Mutational analysis of a minibinder designed against PhoP

The target was PhoP from Flavobacteriaceae, the alkaline phosphatase synthesis response regulator of a two-component system. Its binding site combined a largely hydrophobic helical face with neighbouring loops and several acidic side chains.

Target sequence, possibly a single domain of the protein: MGKKILVVDDDPFLGEMIKDMLEWYEYDIVLSKTACDTVENSISNNVDLIILDKLISGTDGTEVCQWIRGNDETNAIPILMMTAMHEAREVCLEAGATDFISKPFEMEAFVTAVKNLTE

Starting sequence of the 91-residue minibinder: MSPEERRAQRIIREAAQLAEKRKENQQTLKALHRSFRRKLRRRIAAGGPVSPARKRDMRALIRIALRFARYLKKLNRRLRRRYRRLLRELG

The two are predicted to dock like this:
Amino acid sequence: MGKKILVVDDDPFLGEMIKDMLEWYEYDIVLSKTACDTVENSISNNVDLIILDKLISGTDGTEVCQWIRGNDETNAIPILMMTAMHEAREVCLEAGATDFISKPFEMEAFVTAVKNLTE
Amino acid sequence: MSPEERRAQRIIREAAQLAEKRKENQQTLKALHRSFRRKLRRRIAAGGPVSPARKRDMRALIRIALRFARYLKKLNRRLRRRYRRLLRELG
Repeated sequence: MGKKILVVDDDPFLGEMIKDMLEWYEYDIVLSKTACDTVENSISNNVDLIILDKLISGTDGTEVCQWIRGNDETNAIPILMMTAMHEAREVCLEAGATDFISKPFEMEAFVTAVKNLTE
Repeated sequence: MSPEERRAQRIIREAAQLAEKRKENQQTLKALHRSFRRKLRRRIAAGGPVSPARKRDMRALIRIALRFARYLKKLNRRLRRRYRRLLRELG
């Protein structure tokens, strides 16, 4: 059974490649390039995991984490944050992220992180 | 600091963050490409029966690898054009 994952990232290449990669692992992927509709997309698609870039078209991903945690329908959804190499782990987790992965990341580490949050 | 100065500082910070994000994303795409190529090589080297499911799986991996290669070639082509322009300007 494929889990539903919302990927929020405005990069024209990375998001599409993450989608291709995770679909090969039999996940069902919704890709969004905008931060403001993340809560709505999470609800309407019944997502099991949110993969969230730290920076989305000028929006800080930690604000998106706070929006998700502040809504009763989404507050329990796991969040994997994709961060810059030197981003503070504490900042991501204090904002409500469940886990994080630093760029650049490799396929095996990324898929392991996703499996840990969906299984 | 004035409201105008705060706004300008935010714009500068956002531009710098976007540039760094693009650099990190390019590095991530290269790492993912290497990982997919390694996985495909392992599937070929492992051999075994060539079932319809295995063929489908290998085709999917090859298609993903080709998409990575196209994206990286587009980035390399942009760099090559800039490099060739600089050579012409030097004479």

All structures and effects were computed, not measured, with each effect reflecting how a predicted interface was rated. Each step mutated the best binder so far, termed the working design.

In step 1, Ile64Lys, in the binder's second helix, was predicted to be a setback. Isoleucine had rested against target Asp20 and Trp24, whereas lysine only grazed Asp20. The hydrogen bond from binder Asp57 to target Trp24 also disappeared, suggesting that a poorer hold on the tryptophan was responsible.

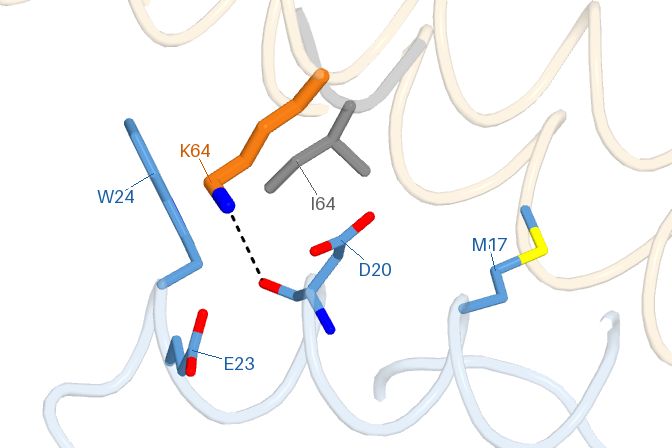
Ile64Lys is shown with the old side chain in gray, the new one in orange, and target Met17, Asp20, Glu23 and Trp24 in blue. Throughout, dashed lines are the polar contacts of just the one model drawn; the description keeps to bonds found in a majority of the models.

Step 2, Lys21Leu/Thr28Gly in the first helix, amounted to a large downgrade in predicted binding. Lys21 had formed salt bridges with target Asp9, Asp10 and Asp53 and a hydrogen bond to the Leu55 backbone, while Thr28 had lain against target Leu14, Pro104 and Phe105. The variant could not be placed reliably on the target. Leucine cannot pair with acidic groups, and glycine sacrifices packing and helix stability, so either mutation could have contributed.

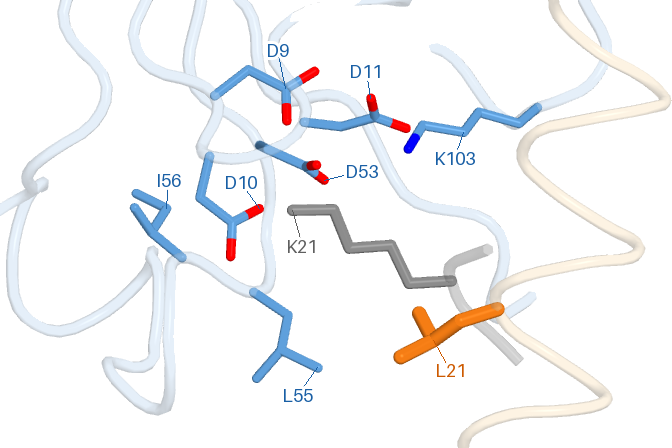
Lys21Leu is shown with target Asp9, Asp10, Asp53 and Leu55.

According to the model, Tyr71Trp in step 3 likely enhanced binding, and it entered the working design. Tyrosine at this second-helix position had touched target Phe13 and Met17, while tryptophan contacted Phe13 alone. The larger ring may have made a better aromatic partner, although contacts also shifted elsewhere, including a new hydrogen bond from binder Lys39 to target Tyr25.

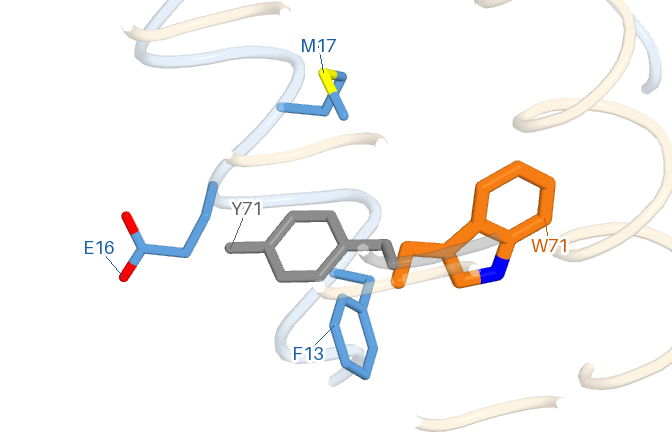
Tyr71Trp is shown with target Phe13, Glu16 and Met17.

In step 4, the binder bearing Ala60Ile/Leu61Lys was predicted to engage the target far less tightly than the working design. Both second-helix positions touched target Trp24 before and after, so the contacts did not explain the loss. Extra bulk or charge beside the ring may have been unfavorable, but the mutations were not tested separately.

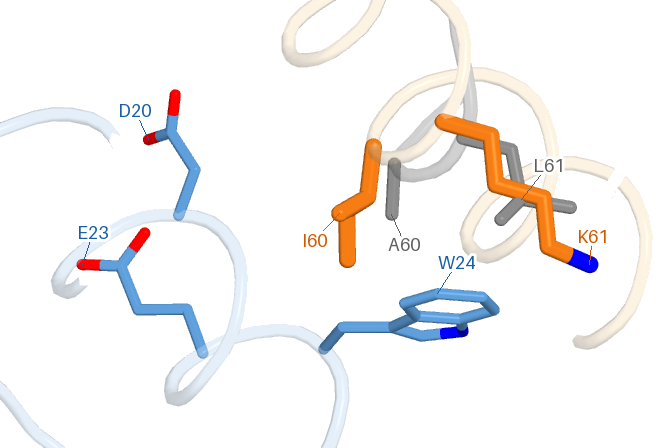
Ala60Ile/Leu61Lys is shown with target Asp20, Glu23 and Trp24.

With Asp57Ile introduced in step 5, the binder was expected to be a looser partner. The aspartate, on the second helix, had hydrogen-bonded to target Trp24, which isoleucine scarcely reached. Tryptophan is mostly hydrophobic but carries a ring NH, and this position appeared better served by a side chain able to accept a hydrogen bond.

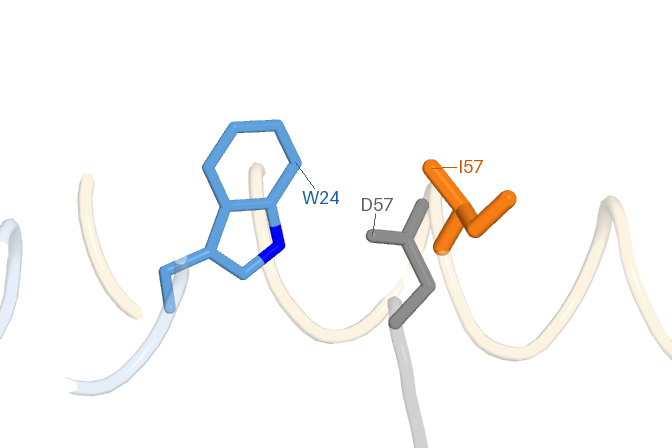
Asp57Ile is shown with target Trp24.

In the Glu14Arg/Leu29Ile variant of step 6, the modelled interaction was strengthened, and both first-helix mutations were carried forward. Position 14 had no consistent target contact with either side chain, and Ile29 retained the leucine's contacts with target Phe13, Leu14 and Met17. Binder Thr28 gained contact with target Leu14, and binder Phe36 with target Met21 and Trp24, while binder Arg38 lost its salt bridge to target Glu106. The helix may have settled better onto the hydrophobic face, but neither mutation could be credited alone.

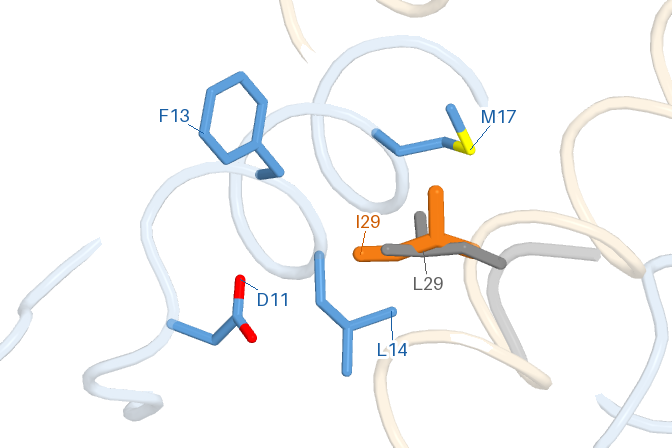
Leu29Ile is shown with target Asp11, Phe13, Leu14 and Met17.

In step 7, Leu40Tyr was a likely setback for predicted binding. Leucine at this first-helix position had lain against target Trp24, whereas tyrosine found no lasting contact. Binder Arg56 also lost its hydrogen bond to that tryptophan's backbone. The larger, more polar ring may not have fitted the space that leucine occupied.

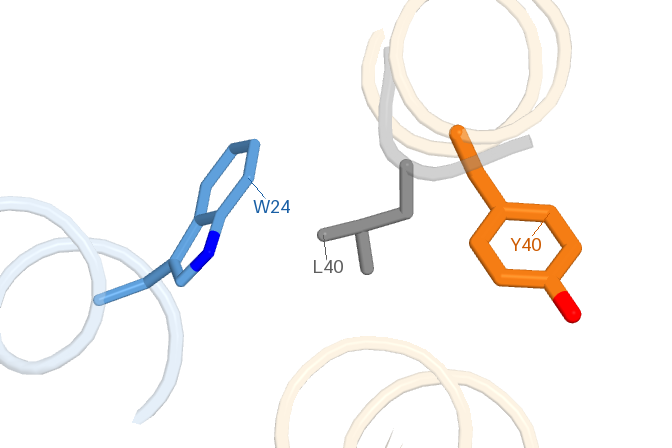
Leu40Tyr is shown with target Trp24.

Step 8, Glu24Phe/Lys39Gln in the first helix, represented a large downgrade in computed binding. Phenylalanine kept the glutamate's contacts with target Ala84 and Lys103 and added Pro104, while glutamine, like lysine, touched target Trp24 and Met107. Binder Ser35, however, lost its hydrogen bond to the target Met107 backbone, and binder Phe36 and Leu40 lost contact with target Trp24. These indirect losses may have outweighed the added packing.

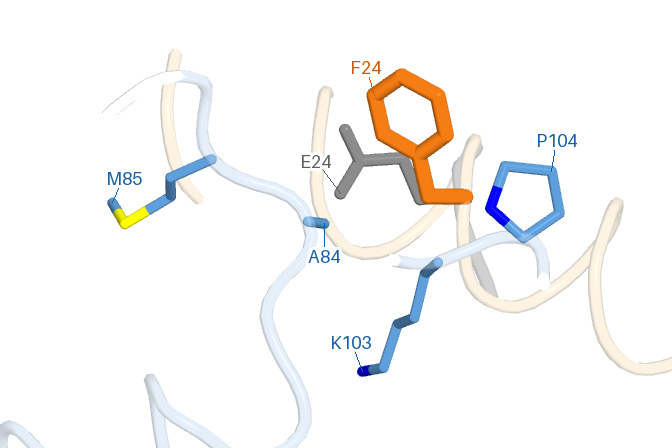
Glu24Phe is shown with target Ala84, Met85, Lys103 and Pro104.

The model indicated that Glu24Phe alone, in step 9, likely diminished binding, though less severely than the pair. The ring again added contact with target Pro104, but binder Arg56 disengaged from target Trp24. Glutamate may have offered a useful negative charge near target Lys103, although no salt bridge was seen between them.

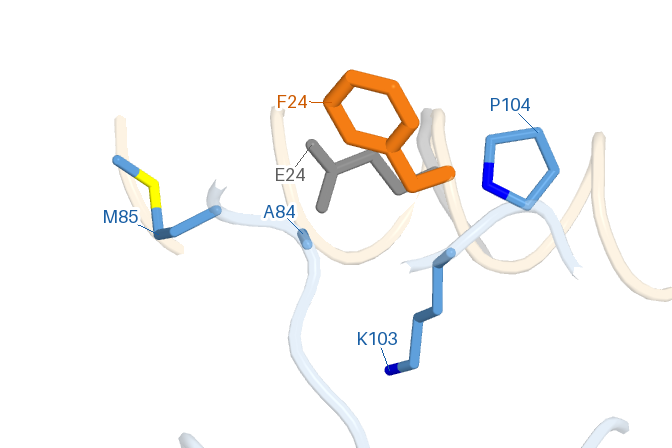
Glu24Phe is shown beside target Ala84, Met85, Lys103 and Pro104.

In step 10, the binder bearing Ile64Lys, now on the updated background, was predicted to engage the target far less tightly than the working design. Isoleucine had only brushed target Asp20, whereas lysine lay against it and formed a salt bridge. Meanwhile the binder's Ser35 hydrogen bond was lost, as were contacts from binder Phe36 to target Met21 and from binder Arg43 to target Trp24. Lysine thus fared poorly on both backgrounds, perhaps because it disturbed the packing around the tryptophan.

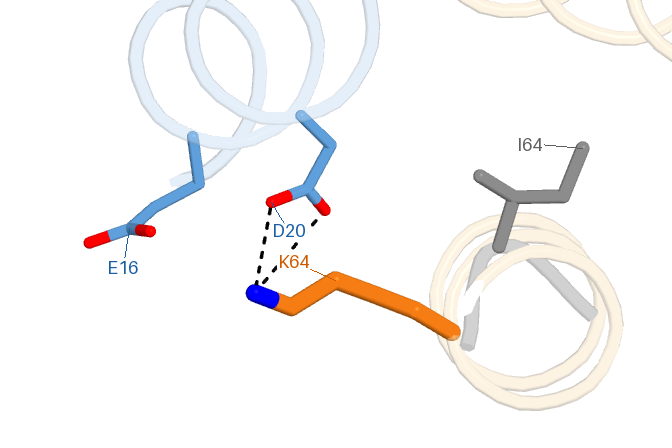
Ile64Lys is shown with target Glu16 and Asp20.

With Arg43Ala introduced in step 11, the binder was expected to be a much looser partner. The long arginine had reached from the first helix to target Trp24, which alanine could not do. Binder Leu40 also lost contact with that residue, and binder Arg56 lost its hydrogen bond to it. Arginine can lie flat against aromatic rings and may have helped enclose this one.

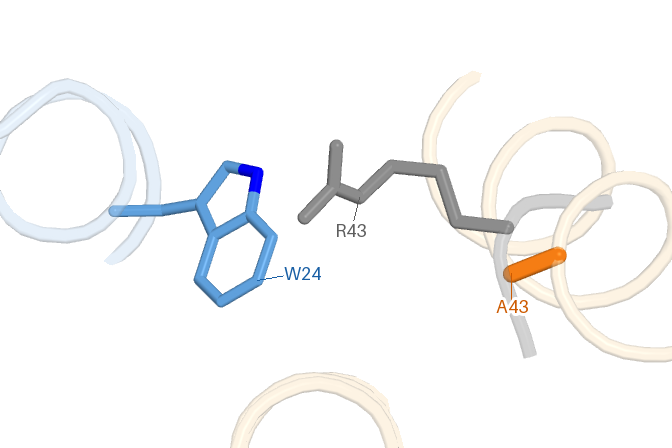
Arg43Ala is shown with target Trp24.

In the Lys39Gln variant of step 12, the predicted interaction was weakened. Glutamine preserved the contacts with target Trp24 and Met107, but binder Leu40 and Arg56 both withdrew from the tryptophan. Lysine's length and positive charge may have suited the aromatic ring better. Each mutation from step 8 was therefore unfavorable by itself.

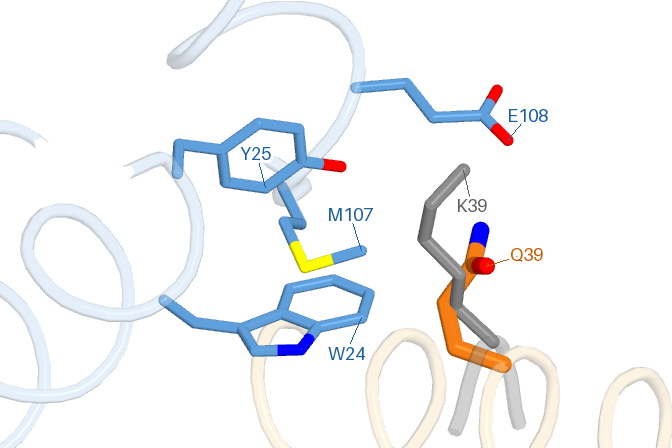
Lys39Gln is shown with target Trp24, Tyr25, Met107 and Glu108.

In step 13, Glu24Phe/Trp71Leu was computed to be a setback. Phenylalanine again added target Pro104 to its neighbours, and leucine took over the tryptophan's contact with target Phe13. Because Glu24Phe alone had a comparable outcome, this step revealed little about the leucine.

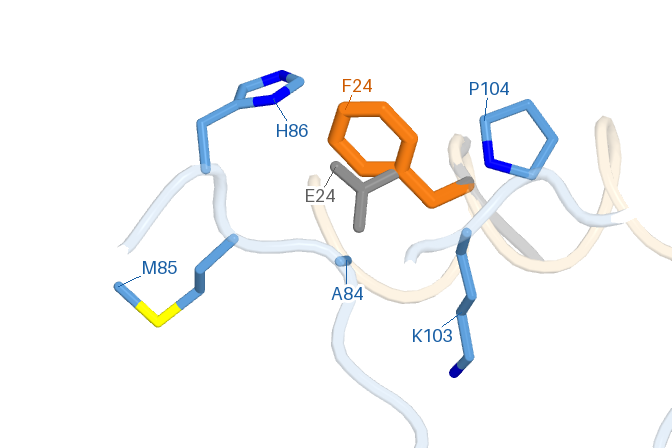
Glu24Phe is shown with target Ala84, Met85, His86, Lys103 and Pro104.

Step 14, Glu24Phe/Ala31Val, was roughly neutral for predicted binding and was not carried forward. Phenylalanine made the same contacts as before, and valine, like alanine, touched target Glu106 from the first helix. Comparison with step 9 suggested that valine offset the cost of phenylalanine. The contacts did not show how, particularly as the binder's Ser35 hydrogen bond was lost.

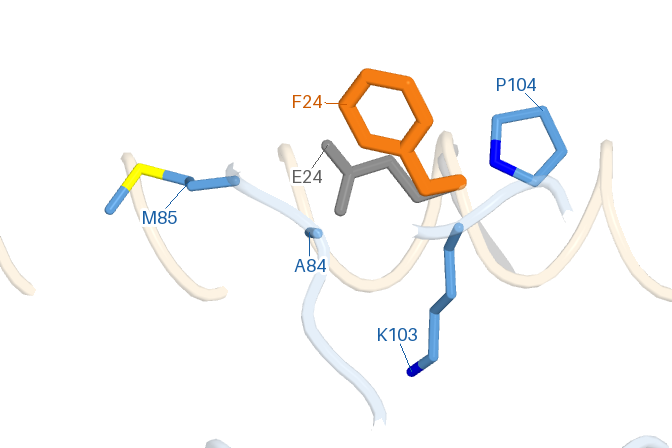
Glu24Phe is shown near target Ala84, Met85, Lys103 and Pro104.

By the model's account, Lys39Ile in step 15 likely diminished binding greatly. Isoleucine still touched target Trp24 and Met107, but binder Ser35 and Arg56 lost their hydrogen bonds to the target backbone. Since both a polar and a hydrophobic replacement had fared worse, the position appeared to favor a long, flexible, positively charged side chain.

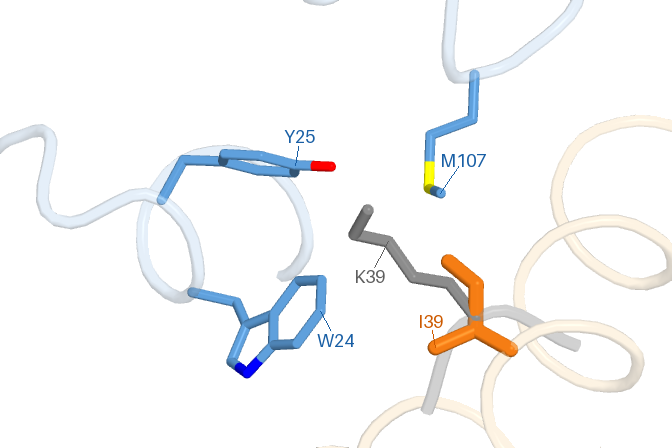
Lys39Ile is shown with target Trp24, Tyr25 and Met107.

In step 16, the binder bearing Lys39Gln/Trp71Leu was predicted to hold the target far less tightly than the working design. Glutamine kept contact with target Met107 but lost Trp24, while leucine retained target Phe13 and added Glu16. The decline exceeded that for Lys39Gln alone, suggesting that the large aromatic ring at binder position 71 mattered, at least in this combination.

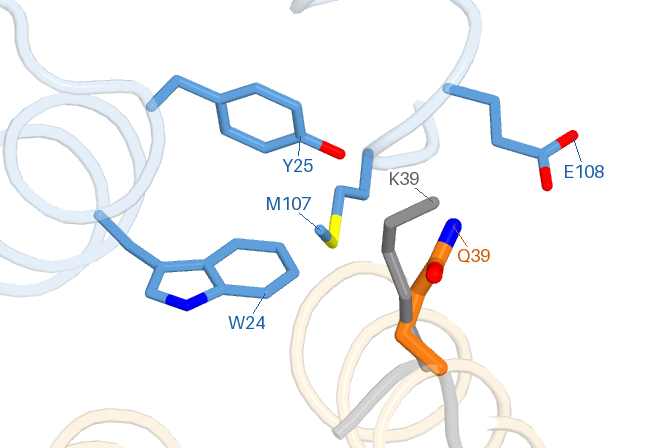
Lys39Gln is shown beside target Trp24, Tyr25, Met107 and Glu108.

With Ser35Val introduced in step 17, the binder was expected to be a much weaker partner. Serine had hydrogen-bonded from the first helix to the backbone of target Met107, whereas valine could only rest against that residue. Binder Ala31 and Leu32 lost contact with target Glu106, and Leu32 also with target Phe105. Beyond removing the hydroxyl, the branched side chain may have pushed the helix away from this loop.

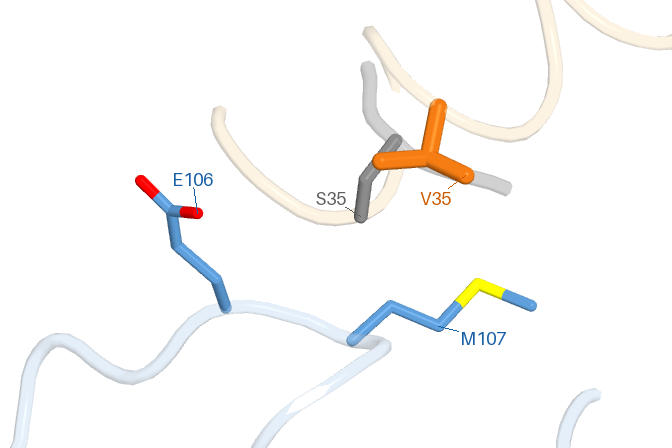
Ser35Val is shown with target Glu106 and Met107.

The best design overall was that of step 6, which carried Glu14Arg/Leu29Ile/Tyr71Trp. It was predicted to bind far better than the starting design, and its interface was modelled with confidence.

Final sequence: MSPEERRAQRIIRRAAQLAEKRKENQQTIKALHRSFRRKLRRRIAAGGPVSPARKRDMRALIRIALRFARWLKKLNRRLRRRYRRLLRELG

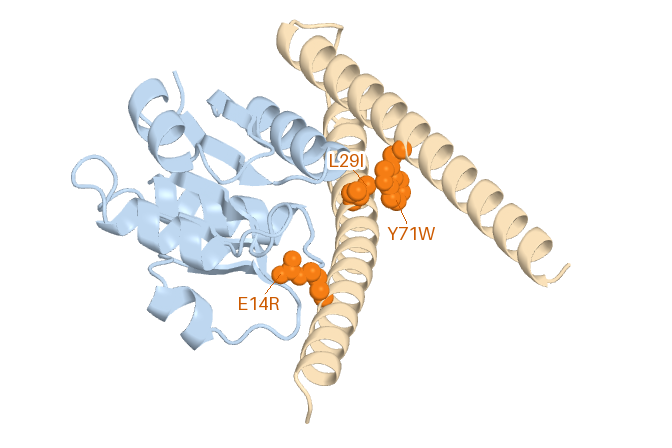
The final complex is shown with the target in pale blue, the binder in pale orange, and the side chains that differ from the start as orange spheres.

Taken together, the predictions favored a binder whose first helix matched each part of the site in turn. Lys21 paired with target Asp10 and Asp53, and Asn25, which was never varied, hydrogen-bonded to target Asp11 and Lys103. Binder Thr28, Ile29, Leu32 and Phe36 covered the hydrophobic surface around target Leu14, Met17, Met21 and Phe105, with Ile29 favored in combination with Arg14. A small hydrogen-bonding residue suited binder position 35, and a large aromatic one suited position 71, opposite target Phe13. Target Trp24 was best surrounded by long cationic side chains at binder positions 39 and 43, leucine at 40 and a hydrogen-bond acceptor at 57.

The predictions disfavored replacing binder Lys21 and Thr28 together, shortening the side chains at 39 or 43, and introducing phenylalanine alone at 24, valine at 35, tyrosine at 40, isoleucine at 57, lysine at 64 or the Ala60Ile/Leu61Lys pair. In general, they favored preserving the arrangement around target Trp24 and Met107 over adding an isolated contact or salt bridge.